Scientist: The starting design is a nanobody against a DUF2508 domain-containing protein from Bacillales.

Target: MGKKQKIRKKEEERLYQLISRQKEKCQRQEELLAKSIDPSDEVLTQMKMEEAKYRFLLREARRLKKQI

Starting nanobody: EVQLLESGGGLVQPGGSLRLSCAASGFTLSDGSMSWVRQAPGKGPEWVSGIELEIDFTYYARSVKGRFTISRDNSKNTLYLQMNSLRAEDTAVYYCARPRPDALPGNNFDGYEYRGQGTLVTVSS

Modelled complex:
Amino acid sequence: MGKKQKIRKKEEERLYQLISRQKEKCQRQEELLAKSIDPSDEVLTQMKMEEAKYRFLLREARRLKKQI
Amino acid sequence: EVQLLESGGGLVQPGGSLRLSCAASGFTLSDGSMSWVRQAPGKGPEWVSGIELEIDFTYYARSVKGRFTISRDNSKNTLYLQMNSLRAEDTAVYYCARPRPDALPGNNFDGYEYRGQGTLVTVSS
């Protein structure tokens, strides 16, 4: 296994770990929001930011797979 | 017509194993994501597992991680859930579901554009 391929594999593994943690974070926020009667604009904005981070990580994972 | 048909449910003892199947028709399991969602009697839906099809990335709820494995067979257009080390709390109707393109898979059926009728899994002595 070449050095470049080994670095790519580690980078891919780290990205998948981040995706998993981000998914859990988004899911916990969804659960908290479901119990909330009147969430603030700040809470709703933070949720949208966390969802955007998750989608960004998915796009990066697709890009990394495509390079190979 | 889009259709998801779950099968493989049944009665199993604690510690046992079961493999669920979800035959998809009307679309191919090639892009987007798929999920397994379960609903125990008298409870709300609970997301169990998902797969991001283009990157072949799988992920799991903490309650099933290490015991369940999601997979697919593109030649049969079928999604699977291998369930090992089953516990009584795994008793539920299991649904195969396709999240809406821009929704995150979650504990609310509103985030899924398609789901099947479900297959009952009962874990009991």

How does it sit?

Colleague: The model cannot place it reliably. All structures and outcomes here are computed, and none is measured experimentally. Numbering runs sequentially along each chain, without an antibody scheme.

Scientist: What does I55→Y + F57→A do in the binder's CDR2?

Colleague: It ranks worse than the start. One position gains a ring and the other loses one, but neither design has a dependable pose, so contacts cannot explain it.

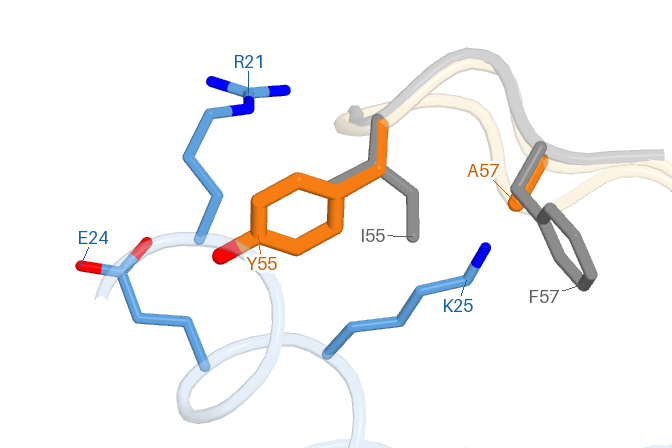
I55→Y + F57→A near target R21, E24 and K25, with the old binder overlaid on the new pose, old side chains gray, new ones orange and target residues blue. The close-ups each come from a single predicted structure, whose polar contacts are dashed; the description keeps to bonds found in a majority of the models.

Scientist: And F57→L + Y59→F?

Colleague: That ranks better and becomes the running best. A defined pose emerges, with binder L57 against target Y16 and I19, and binder F59 against target I19, K23 and Y54. Nonpolar side chains plausibly suit this patch, though the swaps share the credit.

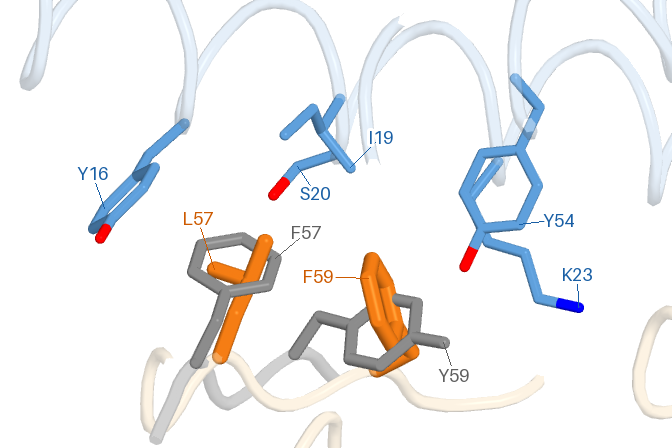
F57→L + Y59→F beside target Y16, I19, K23 and Y54.

Scientist: How about E52→Q + F59→Y?

Colleague: Predicted affinity decreases sharply, and the pose becomes uncertain. In the running best, binder E52 touches target L58 and forms a salt bridge with target R62. Glutamine removes that charge, while tyrosine returns a hydroxyl to the patch around target I19. Either could hurt.

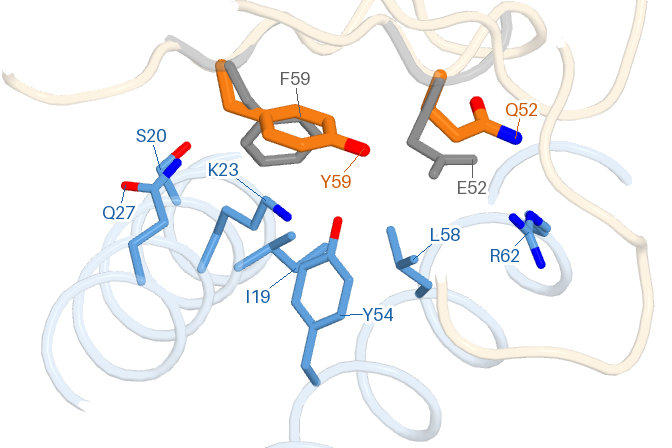
E52→Q + F59→Y on the earlier pose, near target I19, Y54, L58 and R62.

Scientist: What comes of F59→D + N107→R?

Colleague: It ranks worse, with no reliable placement. Aspartate puts a charge where the ring meets target I19, and arginine replaces a CDR3 asparagine that touches target E30 and makes a backbone hydrogen bond with it. Lost ring packing is one possible cause.

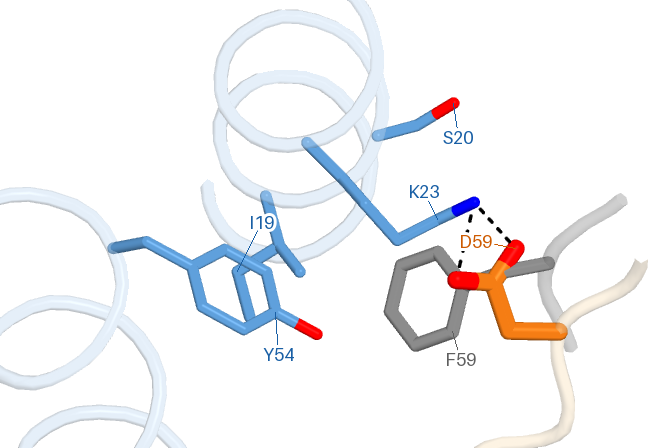
F59→D beside target I19, S20, K23 and Y54.

Scientist: And the round with E52→K + L57→T?

Colleague: That design is far less likely to bind, by the model, and its pose is unresolved. Lysine may repel target R62, while threonine offers target Y16 and I19 less nonpolar surface than leucine.

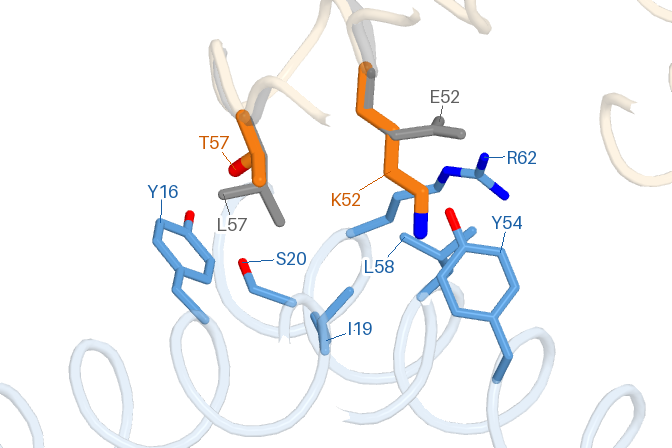
E52→K + L57→T on the earlier pose, near target Y16, I19 and R62.

Scientist: What about E52→D + F59→Y?

Colleague: It is computed to be unfavorable, and the placement is doubtful. Aspartate keeps the charge but may be too short to pair well with target R62. The added hydroxyl at binder position 59 could equally be responsible.

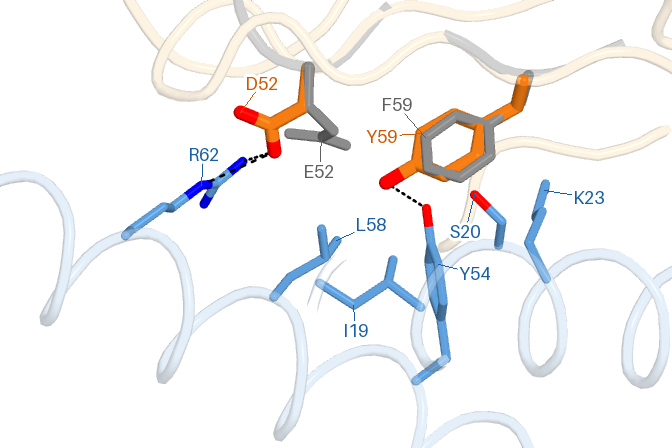
E52→D + F59→Y beside target I19, Y54, L58 and R62.

Scientist: How does E52→R + L104→S fare?

Colleague: It ranks far worse and has no settled pose. Arginine brings a positive charge toward target R62, and little serine probably cannot reproduce the way binder L104, in CDR3, rests against target E51 and Y54.

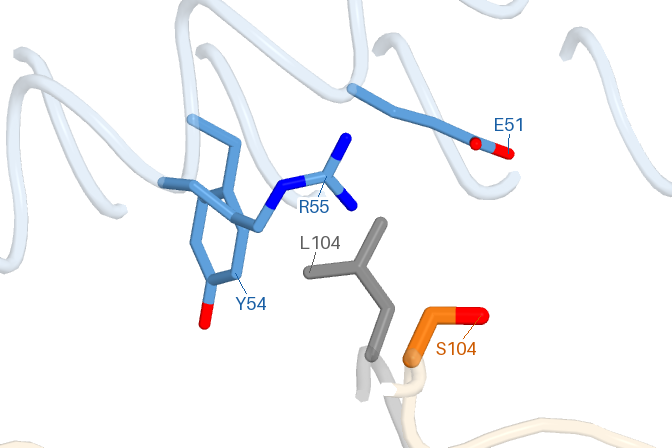
L104→S on the earlier pose, near target E51, Y54 and R55.

Scientist: And E52→L + L104→A at the same positions?

Colleague: Predicted affinity decreases, again without a trustworthy pose. Leucine might still touch target L58 but cannot form the salt bridge, and alanine trims away most of the side chain that meets target E51 and Y54.

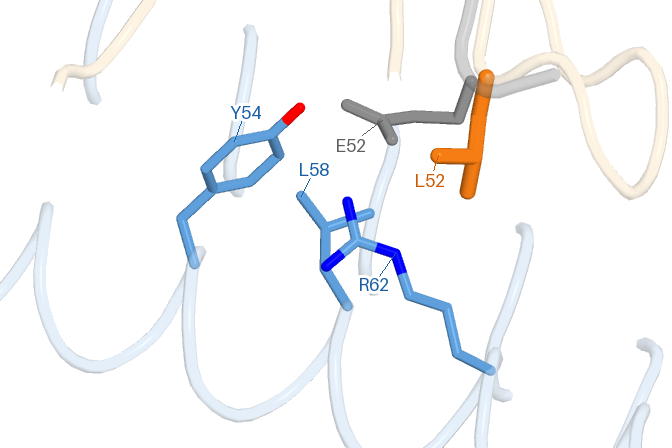
E52→L on the earlier pose, near target Y54, L58 and R62.

Scientist: What happens with P105→Y + G106→Y in CDR3?

Colleague: It ranks far better, and both swaps join the running best. Binder position 105 trades a backbone hydrogen bond with target K23 for packing against target E30, L33 and M47. Where glycine only grazes target E30, binder Y106 makes a backbone hydrogen bond with it and also hydrogen-bonds to target E51 and R55.

Elsewhere, binder E52, I55 and P101 gain hydrogen bonds to target Y54, Y16 and R55 respectively, though binder L104 leaves target Y54. Tyrosine's broad ring and polar tip seem to suit this mixed surface, but neither swap is tested alone.

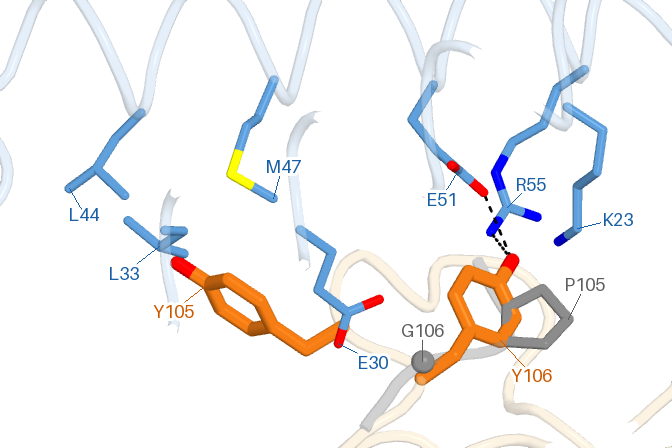
P105→Y + G106→Y near target E30, L33, M47, E51 and R55, with the old binder overlaid on the new pose.

Scientist: From there, what does L57→E + N107→S do?

Colleague: It is computed to be strongly unfavorable, leaving the pose undefined. Glutamate probably fits poorly where leucine covers target Y16 and I19, since burying a charge is costly. Serine may also offer target E30 less contact than asparagine.

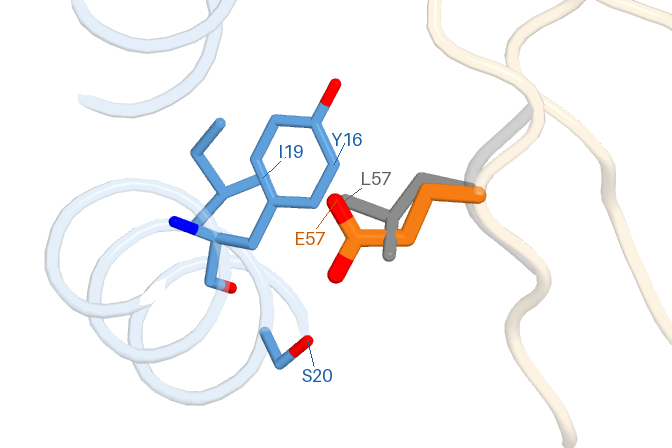
L57→E on the earlier pose, near target Y16, I19 and S20.

Scientist: And E54→H + A103→M?

Colleague: Predicted affinity decreases greatly. Histidine, in CDR2, still touches target R62, but binder positions 54 and 52 both lose their salt bridges to it, and binder I55 loses its backbone hydrogen bond with target Y16. A new bridge from binder D31 to target R62 apparently fails to compensate. Methionine keeps alanine's backbone bond with target R55, though it may have its own cost.

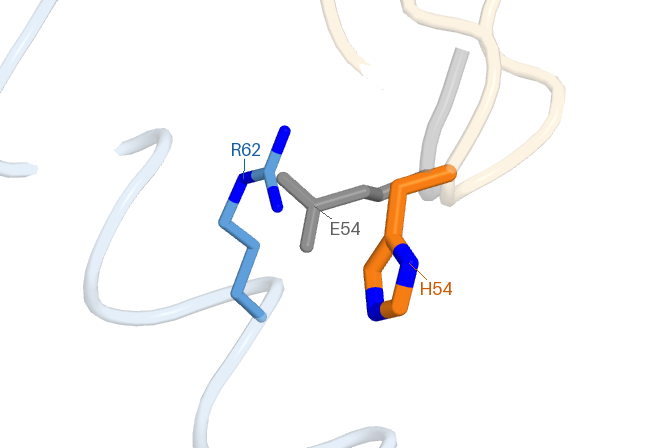
E54→H beside target R62.

Scientist: How does the round with F59→Y + A103→G go?

Colleague: It ranks far worse. Binder Y59 gains a hydrogen bond to target Y54 but loses contact with target I19. Glycine gives up the backbone bond with target R55, and binder Y106 loses its bond to target E51. A looser CDR3 and poorer nonpolar packing may both contribute.

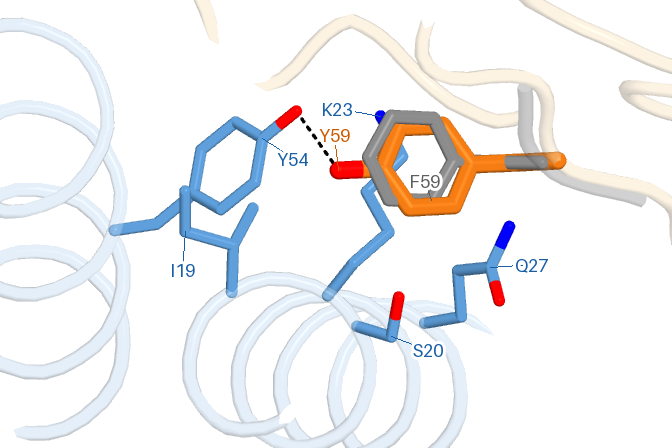
F59→Y among target I19, S20, K23, Q27 and Y54.

Scientist: What about I55→M + F59→Q?

Colleague: By the model, binding is much less likely, and no clear pose remains. Binder I55 normally nestles among target Y16, A61, R62 and K65. Flexible methionine may fill that space less well, while glutamine replaces the ring against target I19 with a polar amide.

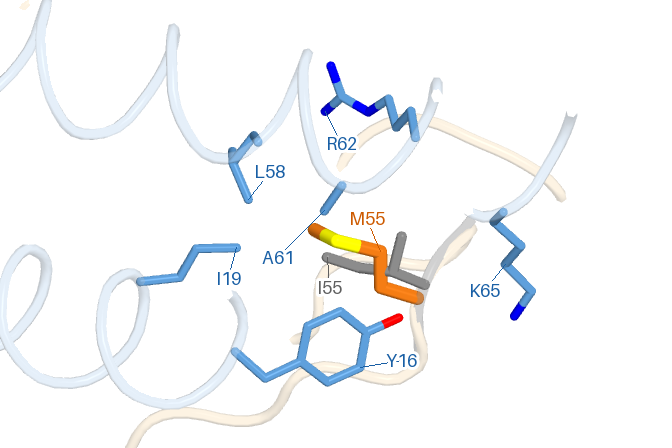
I55→M on the earlier pose, near target Y16, A61, R62 and K65.

Scientist: And Y105→N + N107→K?

Colleague: That pair is computed to be highly unfavorable. Asparagine loses tyrosine's contacts with target L33 and M47 and only brushes target E30. Lysine touches target E30 and A34 but lacks the earlier backbone hydrogen bond. Bonds to target Y16 and E51 also disappear, suggesting a wider disturbance.

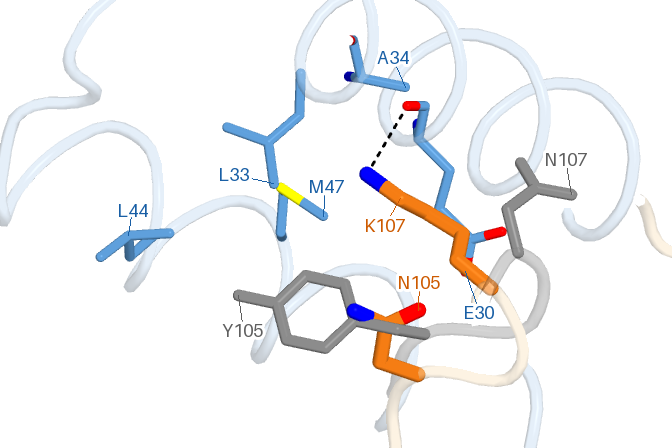
Y105→N + N107→K near target E30, L33, A34 and M47.

Scientist: What does E54→Y + Y105→R give?

Colleague: Predicted affinity increases, making this the running best. Binder Y54 gives up glutamate's salt bridge but lies against target R62, K65 and K66, whose long, positive side chains can suit an aromatic ring. Binder D31, in CDR1, replaces binder E52 in pairing with target R62. Binder R105 keeps contact with target E30 and L33 but loses M47. The broader packing at position 54 may explain the gain, though it is not isolated.

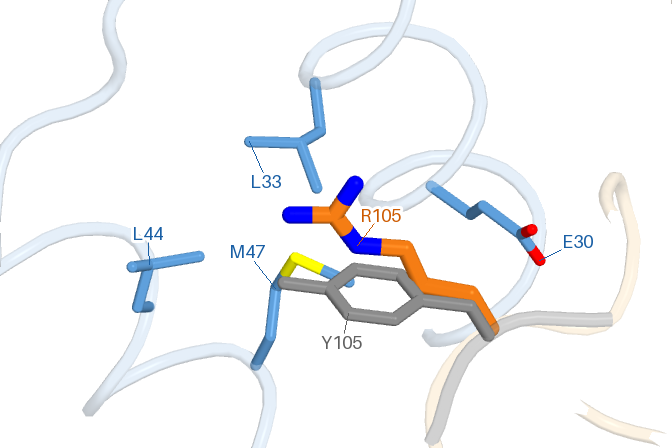
Y105→R near target E30, L33, L44 and M47.

Scientist: And Y54→F + N107→L?

Colleague: It ranks worse. Local contacts hardly explain why: phenylalanine keeps the same neighbors, and leucine retains the backbone bond with target E30 while also touching target E31. The cost may lie elsewhere. Despite some new CDR3 contacts, binder F59 leaves target Y54, binder A103 loses its bond with target R55, and the binder's framework R62 loses its salt bridge to target E31.

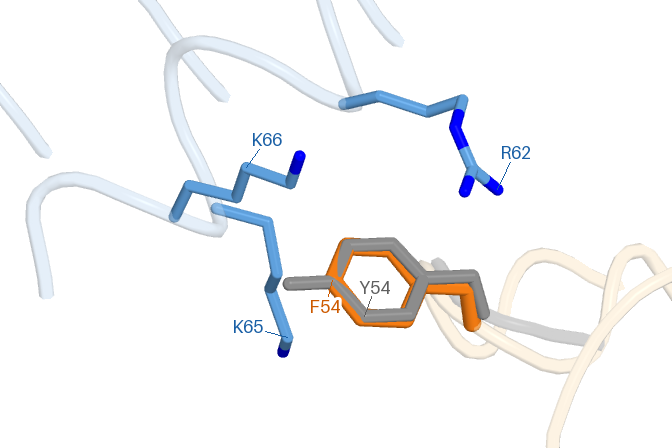
Y54→F beside target R62, K65 and K66.

Scientist: How about E52→A + F59→L?

Colleague: Predicted affinity decreases steeply, and the placement becomes unreliable. Alanine cannot supply glutamate's hydrogen bond to target Y54, and leucine probably covers target I19, S20, K23 and Y54 less fully than the flat ring.

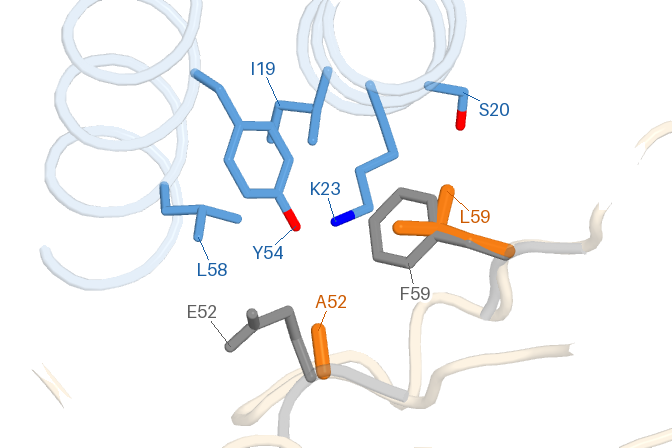
E52→A + F59→L on the earlier pose, near target I19, K23, Y54 and L58.

Scientist: Which design is best overall?

Colleague: The one carrying E54→Y + F57→L + Y59→F + P105→R + G106→Y. It ranks far better than the start, and its interface is predicted with confidence.

Final nanobody: EVQLLESGGGLVQPGGSLRLSCAASGFTLSDGSMSWVRQAPGKGPEWVSGIELYIDLTFYARSVKGRFTISRDNSKNTLYLQMNSLRAEDTAVYYCARPRPDALRYNNFDGYEYRGQGTLVTVSS

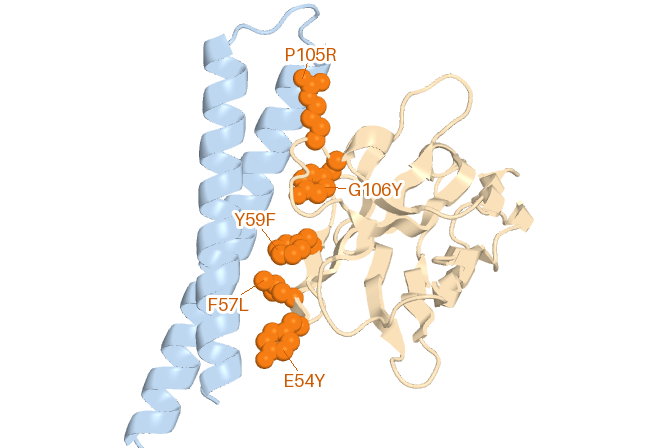
The final complex, with the target pale blue, the binder pale orange and side chains that differ from the start as orange spheres.

Scientist: So what does this target want from a binder?

Colleague: The predictions favor nonpolar CDR2 side chains against its helices: binder I55, L57 and F59 cover the patch around target Y16 and I19. Beside them, binder E52 hydrogen-bonds to target Y54, and binder Y54 lies along target R62, K65 and K66.

In CDR3, they favor leucine at 104 against target M47, K48 and E51, a large residue at 105 reaching target L33, and tyrosine at 106 bonding to target E51 and R55. Backbone bonds tie binder P101 and A103 to target R55, and binder N107 to target E30. Binder D31, R62 and K65 add salt bridges to target R62, E31 and E24 respectively, while binder W47 rests on target K23 and Q27.

The predictions disfavor designs that replace binder E52, F59, A103 or N107, put a polar residue at 57, or shrink 104 or 105 to a small side chain. Since every round pairs swaps, these preferences are firmer for the combinations than for any single position.